# Refining a helical minibinder against a nicotinate-nucleotide adenylyltransferase

The target was a probable nicotinate-nucleotide adenylyltransferase from Chloroflexota, a member of an enzyme family involved in making NAD. Its binding site combined one face of a helix with neighboring loops, mixing aromatic and aliphatic side chains with basic ones.

Target sequence: MRVGIFGGTFDPVHYGHLKIASLGLRALSLSEVLFVPARNPWMKKNQKISPLGNRKKMLSLALQGFSVFRLYDEPVTSTGESYSIDLVDHIRKQKQFGKAELFLFIGEDHLKTLLCWKDAQKLFSRITLVCFSRQTKDTKPPGLSSINGPNIDVPNANVIEVSVRPIYISGSSIRKAVQQSEPVSFFLTPAVEEYIHIQKLYKN

Starting binder, 82 residues: MKIEELLEEVEEILEEAKEMMEEYEDKKDNKEFLDAVDEVLDKLLKAAFKYFQYAVKNKDDEDLEDAFGVFDEFAPFKREIQ

Co-folded model of the target and the binder:
Amino acid sequence: MRVGIFGGTFDPVHYGHLKIASLGLRALSLSEVLFVPARNPWMKKNQKISPLGNRKKMLSLALQGFSVFRLYDEPVTSTGESYSIDLVDHIRKQKQFGKAELFLFIGEDHLKTLLCWKDAQKLFSRITLVCFSRQTKDTKPPGLSSINGPNIDVPNANVIEVSVRPIYISGSSIRKAVQQSEPVSFFLTPAVEEYIHIQKLYKN
Amino acid sequence: MKIEELLEEVEEILEEAKEMMEEYEDKKDNKEFLDAVDEVLDKLLKAAFKYFQYAVKNKDDEDLEDAFGVFDEFAPFKREIQ
């Protein structure tokens, strides 16, 4: 079985996330994609981030109707820190994933720091990295992503590049739109939009 | 809703939305036109998302490609009028 691992803040989860997961599922013939909301998103320390409980609830709502997408809880470590190697080791210990081929989704922004990740060489030996990169700005009518051969030289790592059309949706643009009382139904599932409204998220 | 009804709905709304996008530069200062565009785009996106859920569930490559096509074609237009 082939399993995608999609980590992120998901604040909120949106169509762009669902599109990436669908493209990975199809391009790599995955059996499922695990959505893993970050407990301690290091890149977001200077930003106000919704509590994990809210982000998990929004994920649970968004993934309803997608039998191949599942919420996966990031493991709690003794230090409280969140590292990809610990996540991969935790997944590998589950009976259903013991012999699974694991595919870790990353963005282009992560490529510069990969070698600095905790136990990076050990991590690279246990998974395939999948880098989702943007096609050129002269995008053609809609179609599926293409898989390119390894264009990224990461020592001792298996890297697959998946080229995707630009995604015009971001968490920050959604949070800004909600703060300004602008419609976001185009970018969110109805259930997630309703949850944001009822819980009054992003209004400050 | 049956898949046949959903597909017919998506196709009808999609054709209307394409016509409005072609007319946009000539009519973008008309409030009634802009209100109609918003209504049609809202209907289109809701129907297309249901179609997207269907496409993922049935693992049909053509349906998934078609569903993405709706979002990719109209996301830039929605951003422009927003």
């Amino acid at each position: 079985m082939r399993v995608g691992i999609f980590g992120g803040t998901f604040d909120p989860v949106h169509y762009g996330h669902l599109k990436i997961a669908s493209l990975g599922l199809r391009a790599l013939s995955l059996s499922e994609v695990l959505f893993v909301p970050a407990r301690n998103p290091w890149m977001k320390k200077n930003q106000k981030i919704s509590p994990l409980g809210n982000r998990k609830k929004m994920l649970s709502l968004a993934l309803q109707g997608f039998s191949v997408f599942r919420l996966y809880d990031e493991p709690v470590t003794s230090t409280g820190e969140s590292y990809s190697i610990d996540l991969v080791d935790h997944i590998r210990k589950q009976k259903q994933f013991g012999k699974a081929e694991l595919f870790l989704f990353i963005g282009e922004d992560h490529l510069k720091t990969l070698l600095c990740w905790k136990d990076a060489q050990k991590l690279f030996s246990r998974i395939t990295l999948v880098c989702f990169s943007r096609q050129t700005k002269d995008t053609k009518p809609p179609g599926l992503s293409s898989i390119n051969g390894p264009n990224i030289d990461v020592p001792n790592a298996n890297v697959i590049e998946v080229s995707v059309r630009p995604i015009y949706i971001s968490g920050s643009s959604i949070r800004k739109a909600v703060q300004q009382s602008e419609p976001v139904s185009f970018f969110l599932t109805p259930a997630v939009e309703e949850y944001i409204h009822i819980q009054k998220l992003y209004k400050n | 809703m049956k898949i046949e009804e959903l597909l017919e709905e998506v196709e009808e709304i999609l054709e209307e939305a394409k016509e409005m996008m072609e007319e946009y530069e000539d009519k973008k200062d008309n409030k009634e036109f802009l209100d109609a565009v918003d209504e049609v785009l809202d209907k289109l996106l809701k129907a297309a998302f249901k179609y997207f859920q269907y496409a993922v569930k049935n693992k049909d490559d053509e349906d998934l490609e078609d569903a993405f096509g709706v979002f990719d074609e109209f996301a830039p237009f929605k951003r422009e009028i927003q």

The binder's second and third helices lay across the target helix bearing Y15, L18, K19, S22, L23 and R26, and reached the target's loop residues F66, L144 and F186. All structures and outcomes here came from computational prediction, without experimental testing. Each step mutated the running best and was compared with it. Mutations always refer to the binder.

## The interface helices and their connecting loop

Step 1, F68D, was predicted to diminish binding. In helix 3, F68 had nestled among target K19, S22, L23 and L144, but the variant could not be placed reliably. Although aspartate might seem a good partner for lysine, it probably sacrificed too much nonpolar surface.

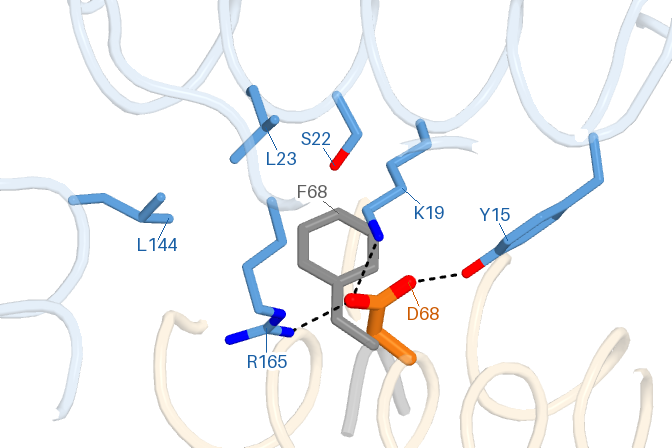
F68D near target K19, S22, L23 and L144, with the old side chain in gray, the new one in orange and target residues in blue. Each close-up shows one of several predicted models, with close polar atoms joined by dashes; some don't hold up in repeat predictions, and the text doesn't count them.

In step 2, F49Q with D61F gave a far poorer predicted binder. F49 in helix 2 had rested against target L18, F66 and T189, while D61 in helix 3 had formed a salt bridge with target R26. No dependable binding mode remained, and either the lost ring or the lost charge could have been responsible.

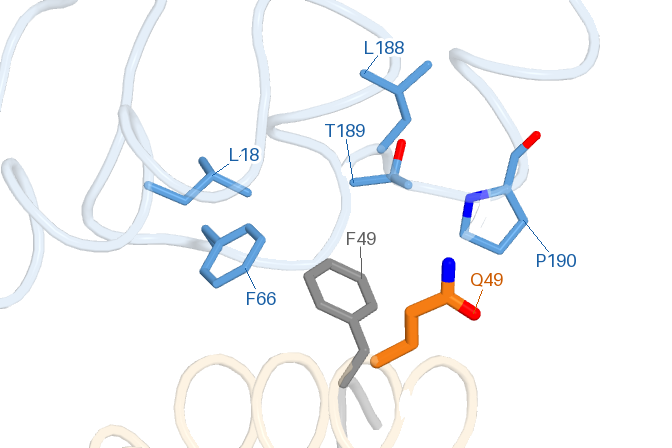
F49Q, with the variant overlaid on the earlier pose, near target L18, F66 and T189.

Step 3, K59G, outperformed the starting design in silico and became the running best. The loop lysine had only grazed target V68, whereas the glycine backbone hydrogen-bonded to target R26. Glycine allows backbone angles that other residues resist, which may have helped the loop meet the arginine. Binder A75 also reached target F187, though helix 3 lost contact with target G143 and loosened around L144.

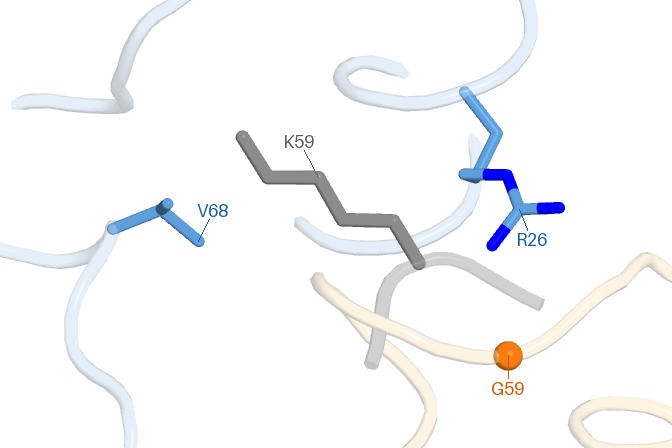
K59G beside target R26 and V68.

Step 4 combined F68M and F71W in helix 3 and was computed to be unfavorable. M68 kept target K19 and L23 but lost Y15. W71 retained target Y15 and added F186, while binder A75 parted from target F187. Flexible methionine may have replaced a flat ring poorly, or the tryptophan may have been too bulky.

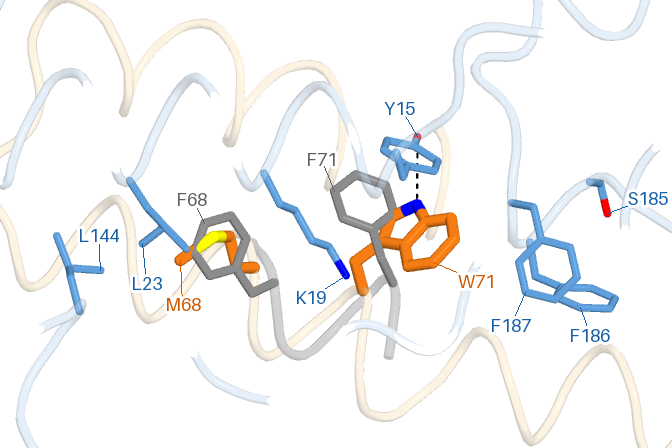
F68M and F71W among target Y15, K19, L23 and F186.

## Around the target's F66 and F186

Q53E and K78E, in step 5, were predicted to boost binding, and both were carried forward. In helix 2, E53 stayed against target G65 and F66 but lacked the glutamine's hydrogen bond to the backbone of target Q64. In helix 3, E78 only brushed target P183, S185 and F186, where the lysine had lain more firmly. These local losses did not explain the gain, although elsewhere binder F49 reached target Y15 and the backbone of binder D60 hydrogen-bonded to target R26.

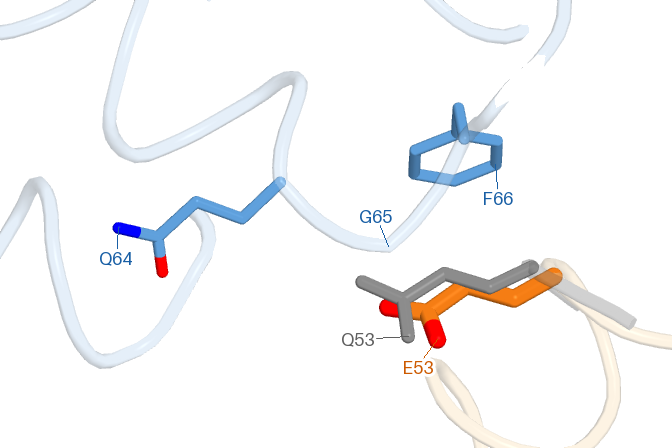
Q53E next to target Q64, G65 and F66.

Step 6, L44A with K57I in helix 2, left predicted binding essentially unchanged and was not kept. Shortening L44 removed its contact with target F186. I57 settled against target F66, S67 and V68, where the lysine had only skimmed S67. One nonpolar contact may have offset the loss of another.

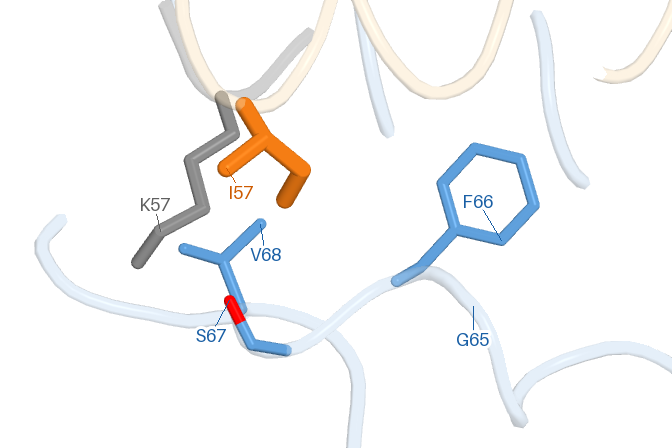
K57I near target F66, S67 and V68.

In step 7, F71L with I81V underperformed in silico. L71 still met target Y15, and position 81 had no consistent target contact before or after. Binder D72 even gained a hydrogen bond to target Y15, so the contacts offered no clear explanation. Losing the aromatic pairing with that tyrosine was one plausible cause.

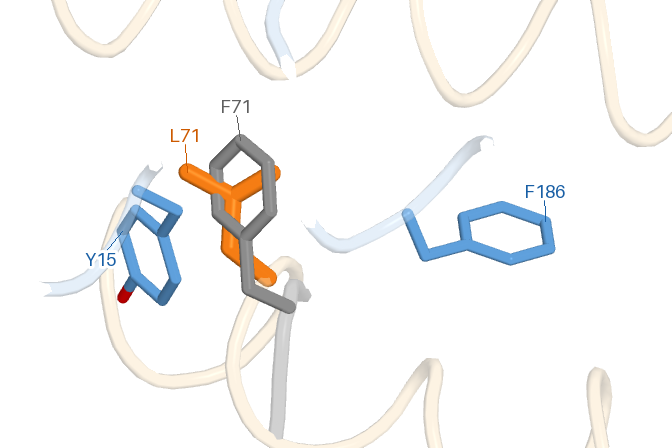
F71L beside target Y15 and F186.

Step 8, L41Y with E53S in helix 2, was computed to be neutral and was set aside. Y41 leaned on target F186, which the leucine had scarcely reached, and S53 kept the glutamate's contacts with target G65 and F66. Position 53 apparently did not require a negative charge.

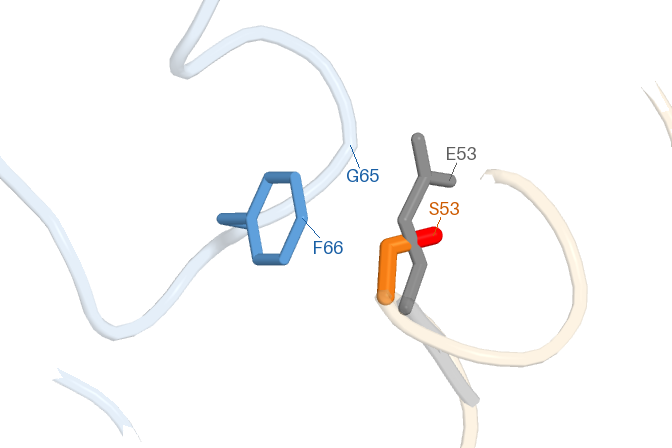
E53S against target G65 and F66.

## Facing the target helix and its flanking loops

K57S with F68R, in step 9, was predicted to diminish binding sharply. K57 had been marginal, near target S67, but F68 had contacted target K19, L23 and L144. The variant found no trustworthy position. Placing a positive charge beside a lysine and two leucines was the likelier problem, though the mutations were not separated.

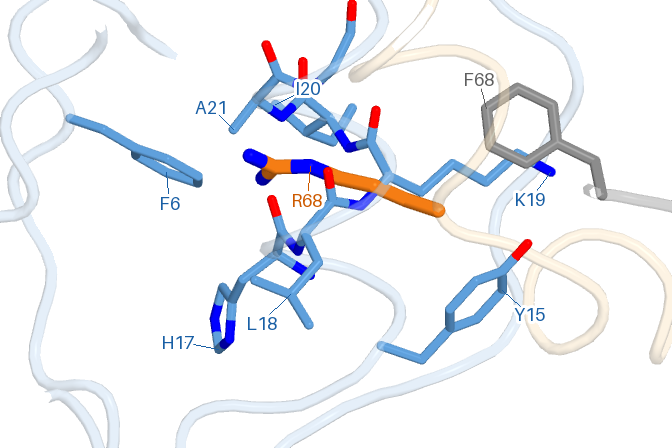
F68R, with the variant overlaid on the earlier pose, near target Y15, K19 and S22.

Step 10, L45N with D72E, performed about as well as the running best in silico and was not adopted. In helix 2, N45 gave up the leucine's contact with target P190, stayed near S185 and F186, and hydrogen-bonded to the S185 backbone. In helix 3, E72 just reached target P166, where D72 had lacked a regular partner. Binder F49 and F52 lost some packing, which the added polar contacts may have balanced.

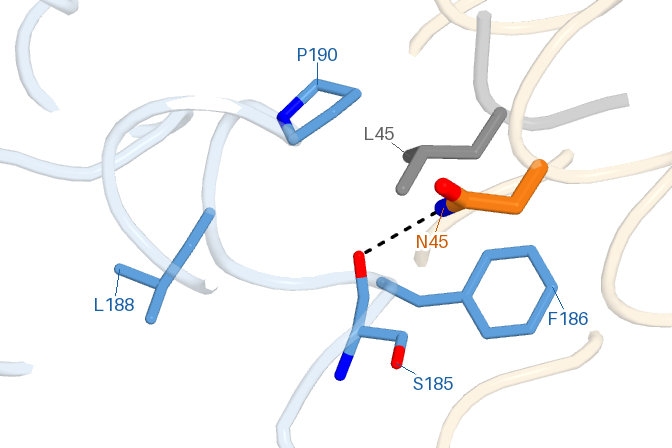
L45N near target S185, F186 and P190.

L64K with F71R made step 11 a much poorer predicted binder. L64 had fitted against target S22, R26 and L144, and F71 against Y15. With both helix 3 residues positively charged, the model could not settle on a complex. Lost nonpolar packing and repulsion from the basic target helix were both plausible causes.

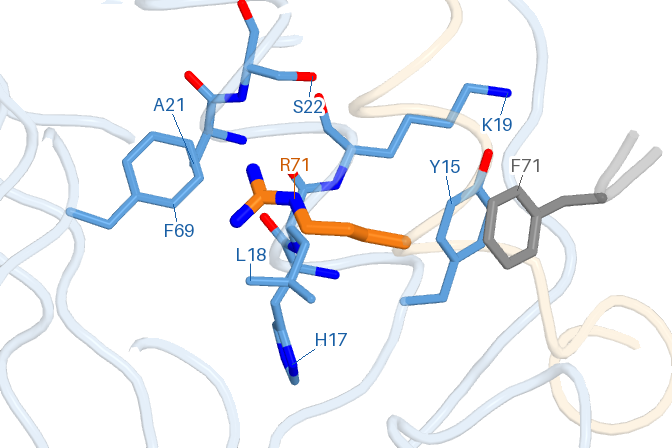
F71R, with the variant overlaid on the earlier pose, near target Y15, L18 and K19.

Step 12, L45Y with A55F in helix 2, was computed to be highly unfavorable. L45 had sat against target S185, F186 and P190, and the A55 backbone had hydrogen-bonded to target R26. The variant's placement was uncertain. Either ring may have been too large for its space.

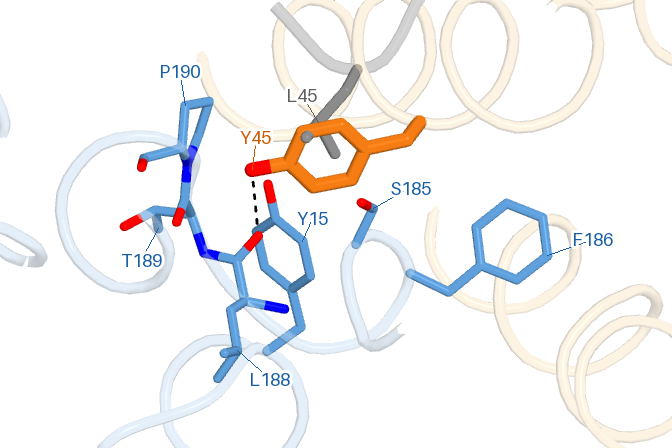
L45Y near target S185, F186 and P190.

In step 13, K57Y with D61Q underperformed badly in silico. Y57 went beyond the lysine's slight contact with target S67, meeting F66 and V68 and forming hydrogen bonds involving R26 and S67. Q61, however, exchanged the salt bridge to target R26 and contact with L144 for contact with L23. The binder shifted, separating its F49 from target L188 and T189 and its F52 from target Y15. The new contacts apparently could not make up for those lost.

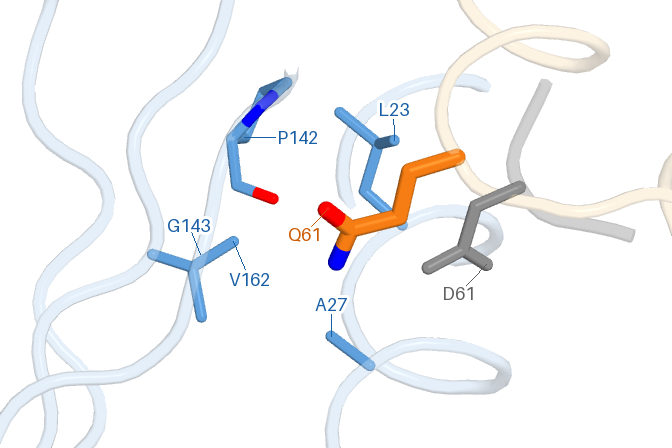
D61Q, with the old binder overlaid on the new pose, near target L23, A27 and G143.

## Helix 3 and its neighbors

Step 14, F68H alone, was predicted to diminish binding greatly. Histidine kept target K19 and L23 and added a hydrogen bond to S22, but no longer reached L144. The bond evidently did not compensate for a smaller, more polar ring.

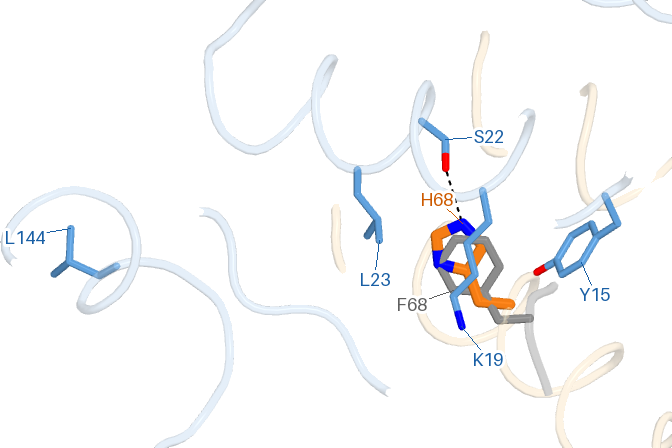
F68H among target K19, S22, L23 and L144.

L45A with F68W, in step 15, yielded a better predicted binder and became the running best. A45 lost target P190 but remained against S185 and F186. W68 preserved the phenylalanine's contacts with target K19, L23 and L144 and hydrogen-bonded to S22. Binder E78 also gained hydrogen bonds to the backbone of target S185 and F186. Tryptophan offers a broad nonpolar face along with an NH donor, and alanine may have let that target loop approach, but neither mutation was tested alone.

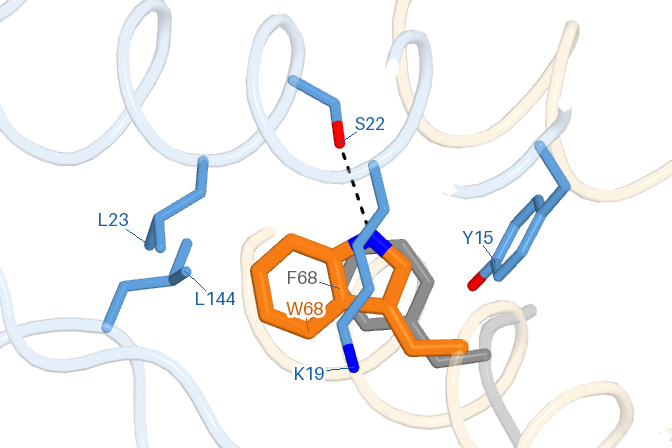
F68W among target K19, S22, L23 and L144.

Step 16, D35K with F74A, made no appreciable difference to predicted binding and was dropped. Position 35 in helix 2 had no lasting target contact with either charge, and A74 in helix 3 still touched target F186, as the phenylalanine had. Binder D72 lost its salt bridge to target K19, and binder A75 and E78 lost some contacts, suggesting that these were dispensable.

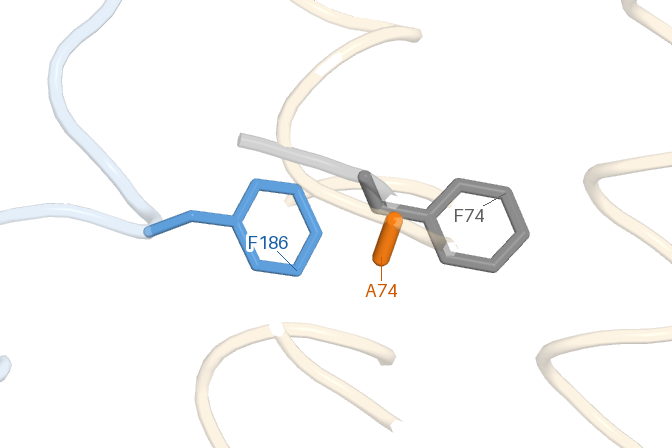
F74A beside target F186.

Step 17, D72E with F74A, was computed to be neither favorable nor unfavorable, so the running best stood. The longer acid at position 72 switched its salt bridge from target K19 to R165, and A74 again kept contact with target F186. One ion pair seemed able to substitute for another.

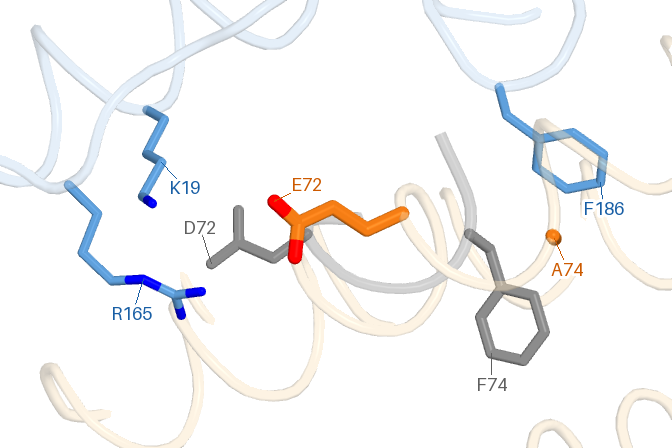
D72E and F74A with target K19, R165 and F186.

## The whole interface

The best design came from step 15 and carried L45A, Q53E, K59G, F68W and K78E. It was a far better predicted binder than the starting design, with a confidently modelled interface.

Final sequence: MKIEELLEEVEEILEEAKEMMEEYEDKKDNKEFLDAVDEVLDKLAKAAFKYFEYAVKNGDDEDLEDAWGVFDEFAPFEREIQ

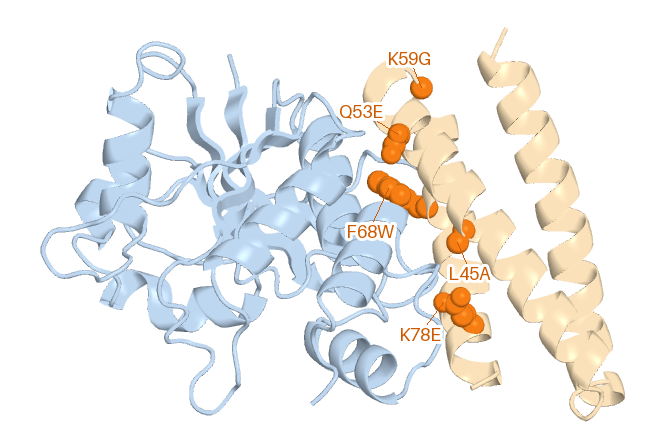
The final complex, with the target in pale blue, the binder in pale orange and side chains that differ from the start as orange spheres.

The predictions favored a nonpolar core of binder F49, F52, L64, W68 and F71, covering the target helix from Y15 to R26 and reaching target F66 and L144. The evidence was clearest at binder position 68, where phenylalanine or tryptophan suited the site and aspartate or histidine did not. Support for F49, L64 and F71 came only from paired mutations, and support for F52 only from its contacts.

Around that core, the models favored meeting target R26 with an acid at binder position 61 and with backbone hydrogen bonds, including one from glycine at 59. Near target S185 and F186, the preferred design had a small residue at 45 and a glutamate at 78 that bonded to the target backbone. Binder positions 53, 72 and 74 appeared more forgiving. The predictions argued against charges at 64, 68 or 71, against adding rings at 45 and 55 together, and against trading core packing for an extra hydrogen bond.